# Fitting a minibinder to a helix and loops of a FAS1 domain

Oily side chains on a protein surface favor being covered, while charged and polar groups need new partners when they lose contact with water. This site on a FAS1 domain-containing protein mixes both kinds across a short helix and nearby loops, so a binder has to accommodate them together.

Target sequence: MKMGVTEIKDIVDTALESDSFKTLCKAVIAAGLVDALRGAGPFTVFAPTDEAFSKITPETLEAVLKDKEKLTSILTYHVVPQKLMINEFKTPKKFKTLQGQEIKVDGLMWHITKKVKVNDAKTVATDIKATNGVIHAIDSVLMPK

Starting minibinder, 63 residues: RKLYKRLKKLKKKYGKDDPDAFYEKLYNLIEKALENKDDDDDELTEEEFEKVLDEFEKKLASQ

Modelled complex:
């Protein structure tokens, strides 16, 4: 039973309602990941903003969006299957993503710069709550090796 | 930038055997410095953080 009286929604609806994640949402739909991300979780999603996607050439972005296997790999690299609020990111640590490779999350400088570093990306908004996890907005797209 | 370079040097000198302990000790000093701030102030200036690093390096050298 969905509790429509709460303002907190799942990760997918939370991202869809934001003006900042239009490209990410299209990519998630194209990859067929909506049902997975509506799952019980918990999930932490490091969500690139539309500005983060703008740093990728239109040609590269279009090519990735047409390659479902590559798109799924990139998108699942942004998801960690545990709930990690920003205060969990203190010392540098590695977290295994749904894609299988690790990301490095470094919160050491949070209290100096108000940024948490995720590989080479930095957070631009944090602790966006969802029923099945949390979203942290980042300023560039994470690429698996 | 300058602070990240200093951290890297300290990590090489003192943190190779137990990196987790190295960062945990540093983070504890950061938390201690934050306790000296006003209740609604959870930020350290670069100068304040340099003082934290000075104290940290002194502790590492005395071990």
């Amino acid at each position: 039973m969905k509790m429509g009286v709460t303002e907190i929604k799942d990760i997918v609806d939370t991202a869809l309602e934001s003006d900042s994640f239009k490209t990410l949402c299209k990519a998630v739909i194209a990859a067929g990941l909506v049902d997975a991300l509506r799952g019980a979780g918990p999930f932490t999603v490091f969500a690139p903003t539309d500005e983060a996607f703008s740093k990728i050439t239109p040609e590269t972005l279009e090519a990735v969006l047409k390659d479902k296997e590559k798109l799924t790999s990139i998108l699942t690299y942004h998801v960690v299957p545990q709930k990690l609020m920003i205060n969990e990111f203190k010392t540098p640590k590695k977290f295994k993503t749904l894609q299988g490779q690790e990301i490095k999350v470094d919160g050491l400088m949070w209290h100096i710069t108000k940024k948490v570093k995720v590989n080479d990306a930095k957070t631009v908004a944090t602790d966006i709550k969802a029923t099945n996890g949390v979203i942290h907005a980042i300023d560039s797209v994470l690429m698996p090796k | 930038r300058k602070l990240y370079k200093r951290l890297k040097k300290l990590k090489k000198k003192y943190g190779k055997d137990d990196p987790d302990a190295f960062y945990e000790k540093l983070y504890n000093l950061i938390e201690k410095a934050l306790e000296n701030k006003d209740d609604d102030d959870d930020e350290l200036t670069e100068e304040e953080f340099e003082k934290v690093l000075d104290e940290f390096e002194k502790k590492l050298a005395s071990q």

All structures here are computed, and effects on binding are predicted from them rather than measured.

The target's helix spans W110 to T113, with K90, T91, P92, L108, M109 and K114 in loops. The binder meets this surface with three helices and the loop joining helices 2 and 3. Each variant is made from the best design so far and compared with it.

## Around target M109, P92 and K114

Is the interaction with the target likely to be reinforced by L3A?

Yes, it is likely reinforced. In binder helix 1, L3 only grazes target M109, and alanine makes no lasting contact. Elsewhere, binder Y27 loses its hydrogen bond to target H111. These losses do not explain the gain. L3A is carried forward.

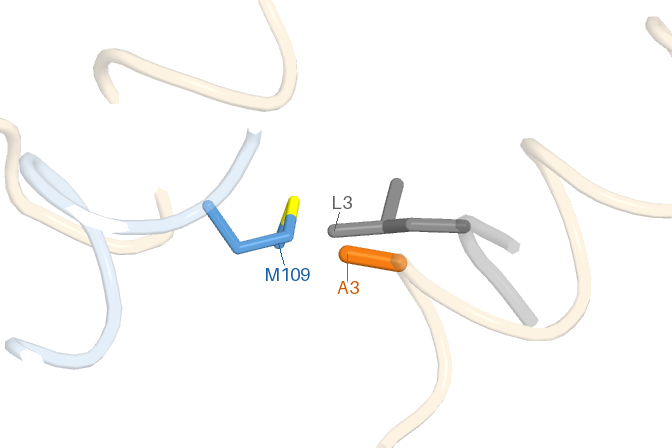
L3A beside target M109, with the old side chain in gray, the new one in orange and the target in blue. Dashes in these pictures mark polar contacts in a single prediction; only those that persist from model to model count as bonds in the text.

Does the Y23N+E43Q variant send predicted binding up or down, or leave it flat?

Up. In binder helix 2, asparagine rests against target T91, P92 and L108, as tyrosine does. In the binder's loop, glutamine keeps the contact with target K114 and adds a hydrogen bond to the backbone of target I112. Unlike charged glutamate, its amide can donate a hydrogen bond, which may help, but neither replacement can be credited alone. Both are kept.

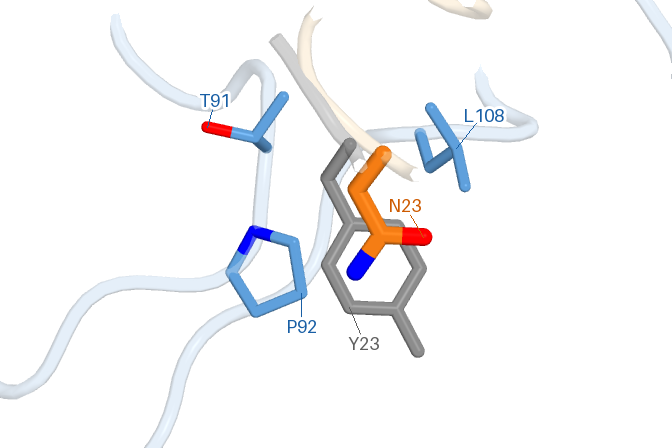
Y23N with target T91, P92 and L108.

## Helix 2 across from target L108

In terms of predicted binding, is I30M an improvement or a regression over the best design so far?

A large regression. I30, in binder helix 2, lies against target H111 and I112. Methionine still meets I112 but trades H111 for L108. Both side chains are hydrophobic, so the likely difference is shape: compact, branched isoleucine seems to fit the target helix better than a longer, flexible chain. I30 stays.

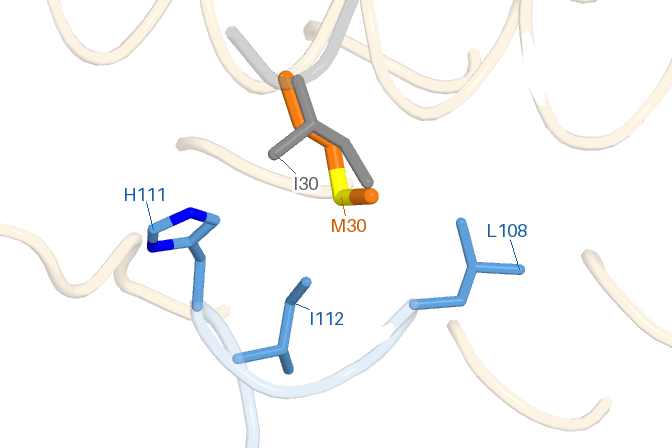
I30M with target L108, H111 and I112.

Up, down or flat: where is binding expected to go after Y27L?

Down. At this stage Y27, also in binder helix 2, touches target K90, T91 and L108, and leucine reaches the same residues. The contacts alone do not explain the decline, although a broad aromatic ring may cover them more fully. Tyrosine is retained.

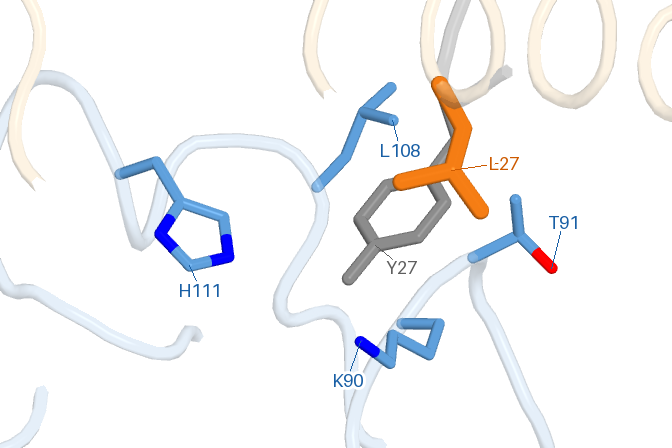
Y27L with target K90, T91, L108 and H111.

Is L26M likely to strengthen the interaction?

No, it is likely to undermine it severely. L26 in binder helix 2 presses against target L108, whereas the methionine variant has no reliably predicted placement on the target. This suggests that the contact depends on leucine's shape as well as its oiliness. The replacement is dropped.

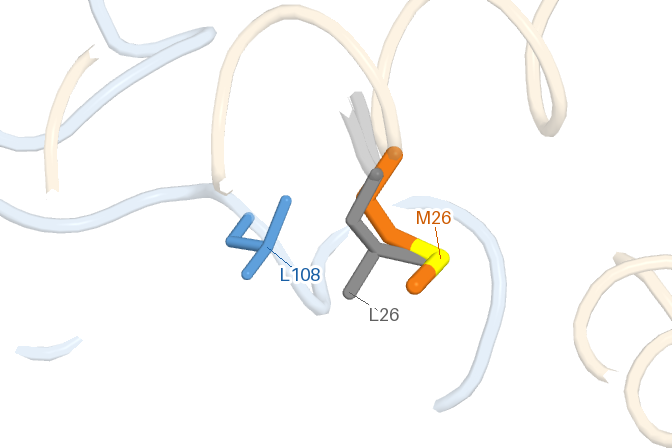
L26M beside target L108.

## Helix 1 beside target M109

For modelled binding, is L7A a step forward or a step back?

A large step back. L7 in binder helix 1 only brushes target M109. Alanine has no persistent target contact, and binder D42 stops resting against target H111. Leucine may support the binder's own fold and thereby position distant contacts. L7 stays, and the contrast with L3A shows that a faint contact says little about whether a residue is dispensable.

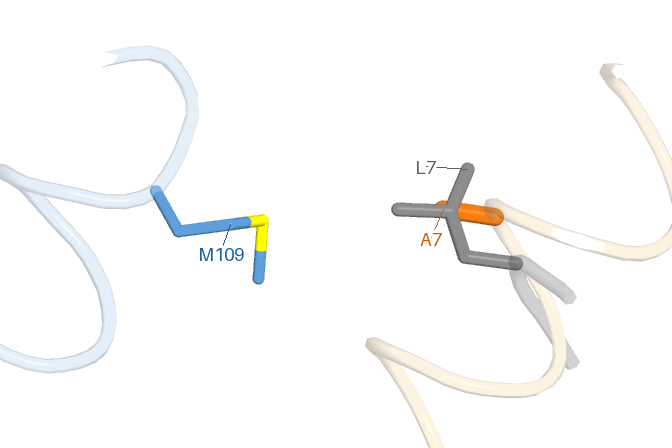
L7A beside target M109.

## Helix 2 and the loop facing target H111

Does N23F+D42S move predicted binding up, down or not at all?

Far down, with no dependable bound arrangement. Beforehand, binder N23 touches target T91, P92 and L108. Binder D42, in the loop, leans on target H111, hydrogen-bonds to it through the backbone and forms a salt bridge with target K114. Serine cannot supply that charge pairing, a plausible cause that cannot be separated from the effect of phenylalanine. Neither replacement is kept.

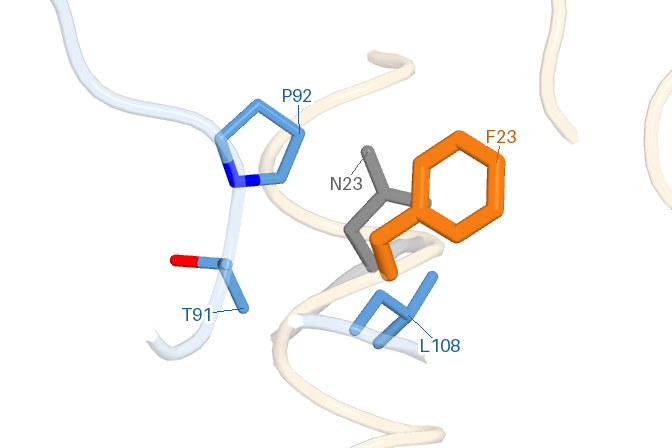
N23F laid onto the earlier design's pose, with target T91, P92 and L108.

After I30Y, is expected binding up, down or flat?

Sharply down. Binder I30 fits against target H111 and I112, but with tyrosine the complex cannot be modelled with confidence. The large ring and its hydroxyl may be hard to accommodate. Together with I30M, this suggests that longer side chains suit the position poorly, and isoleucine remains.

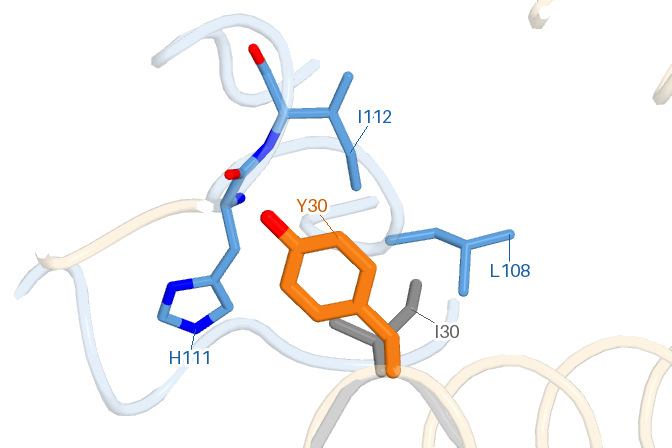
I30Y laid onto the earlier design's pose, with target L108, H111 and I112.

Is the interaction likely to be reinforced by L26V+D42E?

No, it is likely much weakened. Binder L26 meets target L108 and binder D42 engages target H111 and K114, but the variant's placement is too uncertain to assign new contacts. Valine shortens a hydrophobic side chain and glutamate lengthens an acidic one, so altered reach at either position could be responsible. Both are discarded.

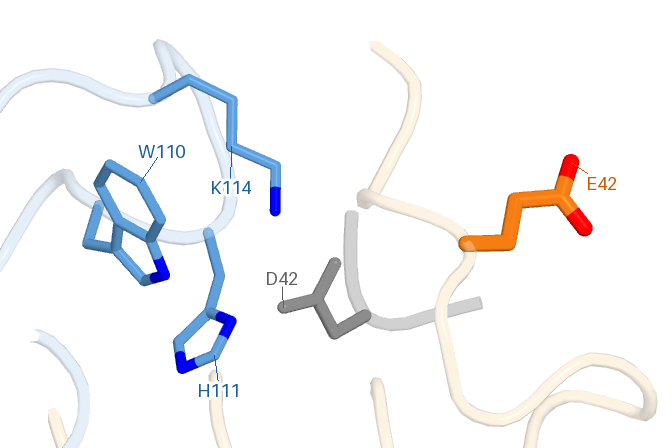
D42E laid onto the earlier design's pose, with target W110, H111 and K114.

Is N23I+D42N a predicted improvement or regression in binding?

A large regression. No trustworthy complex emerges to show what becomes of binder N23's contacts with target T91, P92 and L108, or binder D42's with target H111 and K114. Asparagine has roughly aspartate's size without its charge, so a lost salt bridge is a reasonable suspect, though isoleucine at position 23 may also contribute. The pair is set aside.

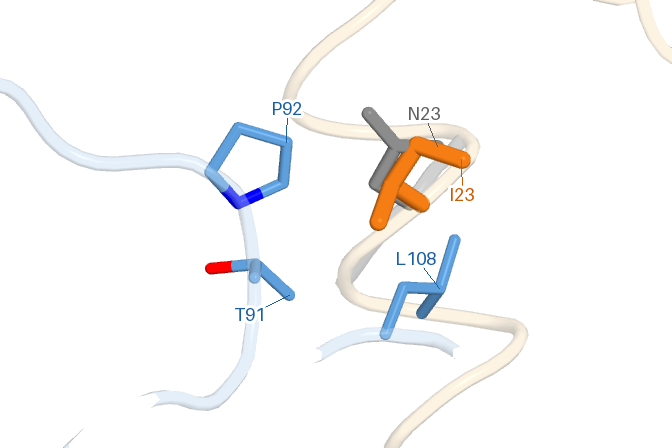
N23I laid onto the earlier design's pose, with target T91, P92 and L108.

## Helix 3 and the loop, from target M109 to K114

Does F49A raise computed binding, lower it or leave it flat?

It lowers it greatly. F49 in binder helix 3 covers target M109 and I112, and the alanine variant finds no convincing position on the target. A methyl group probably cannot stand in for an aromatic ring over these hydrophobic side chains. F49 is retained.

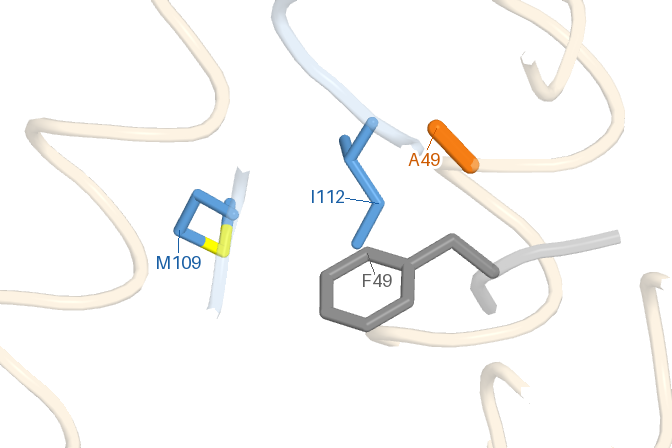
F49A with target M109 and I112.

Up, down or flat: what is predicted for binding after D42E alone?

Far down. Glutamate in the binder's loop preserves the backbone hydrogen bond to target H111, but loses both the packing against that residue and the salt bridge with target K114. The charge is unchanged, so the extra methylene probably misplaces the carboxylate. This replacement could by itself account for the L26V+D42E result, leaving valine's effect unknown. D42 stays.

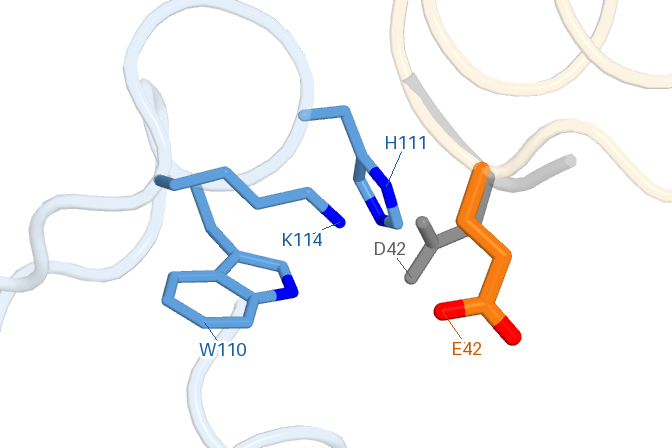
D42E with target W110, H111 and K114.

## Helices 1 and 2 along the target's loops and helix

Is Y4P+N23D likely to reinforce the interaction?

No, it likely leaves it about as it is. Y4 in binder helix 1 touches target M109 and T113 and hydrogen-bonds to T113, while proline holds no steady contact. Binder D23 lies against target T91, P92 and L108, like the similarly sized asparagine. Either Y4's contacts matter little or the replacements offset each other. Neither is adopted.

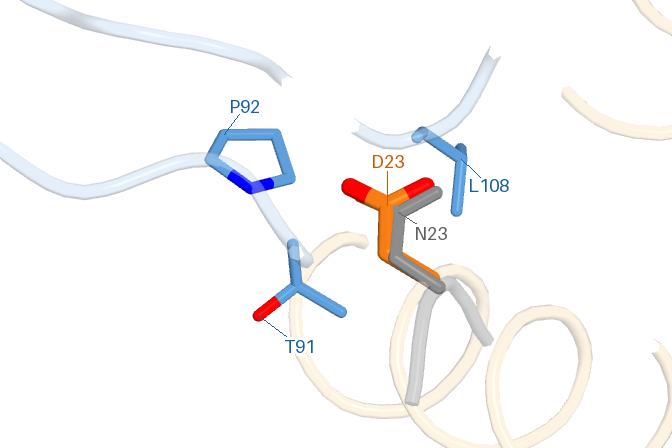
N23D with target T91, P92 and L108.

Against the best design so far, is L26A an improvement or a regression in expected binding?

A large regression. Leucine at this position in binder helix 2 reaches target L108, while alanine yields no reliable model of the complex. Alanine is probably too short, and since flexible methionine also fares badly, both size and shape appear to matter. L26 remains.

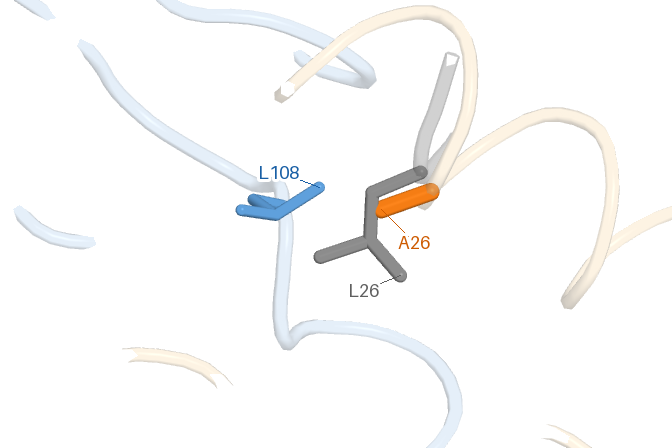
L26A beside target L108.

Does L34V take predicted binding up or down, or leave it level?

Up. In binder helix 2, both leucine and valine rest against target H111. The smaller side chain may let the histidine settle more comfortably between that helix and the binder's loop, but the unchanged contact does not establish a cause. L34V is carried forward.

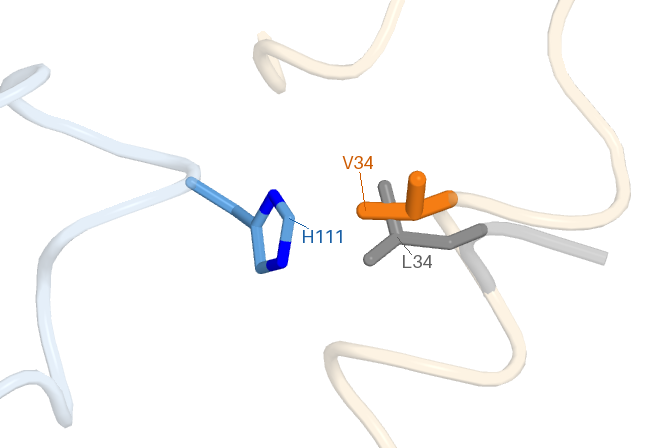
L34V beside target H111.

After E24Q, is modelled binding up, down or flat?

Flat. Glutamate and glutamine in binder helix 2 both merely skim target T91, so the charge here seems to matter little. Binder R1 also comes near the similarly charged target K122, with no evident net effect. The replacement is not kept.

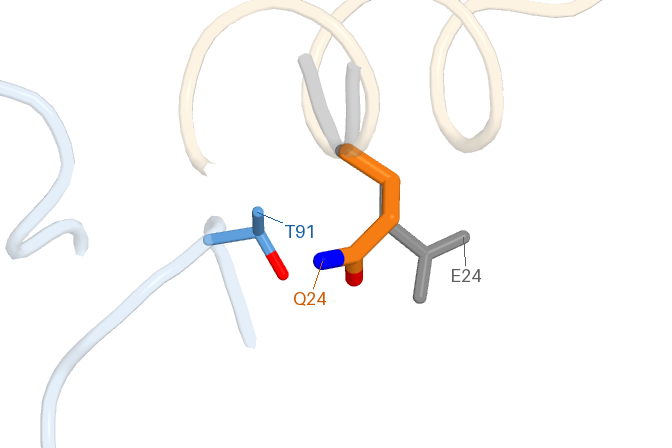
E24Q beside target T91.

## The whole interface

The best design overall is L3A+Y23N+L34V+E43Q. It is predicted to bind far better than the starting design, and its interface is modelled with confidence.

Final sequence: RKAYKRLKKLKKKYGKDDPDAFNEKLYNLIEKAVENKDDDDDQLTEEEFEKVLDEFEKKLASQ

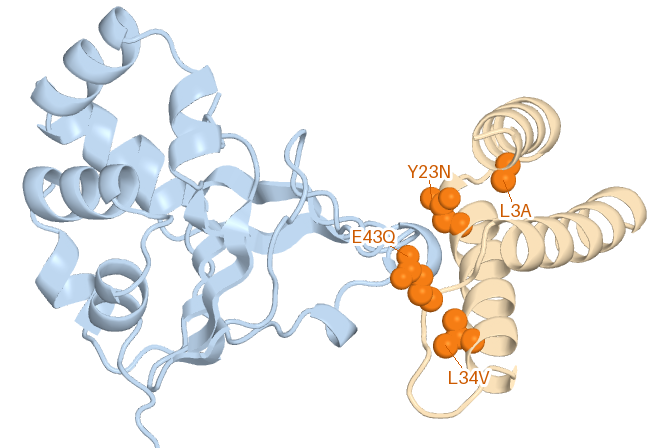
The final complex, with the target in pale blue, the binder in pale orange and side chains that differ from the start as orange spheres.

The predictions favor closely fitted hydrophobic side chains on the binder: L26 against target L108, I30 against target H111 and I112, and F49 over target M109 and I112. Binder position 27 prefers tyrosine to leucine beside target K90, T91 and L108, while position 34 prefers valine to leucine beside target H111.

In the binder's loop, they favor precise polar contacts. D42 appears to have the length and charge to pair with target K114, and the backbones of D42 and L44 hydrogen-bond to target H111. The binder amides Q43, at the backbone of target I112, and N23, beside target T91, P92 and L108, are favored as a pair.

In binder helix 1, the predictions favor alanine at position 3 but leucine at position 7. They argue against trimming L7, L26 or F49 to alanine, placing longer side chains at positions 26 or 30, and lengthening D42. Removing D42's charge also looks risky, though that change appears only alongside replacements at position 23.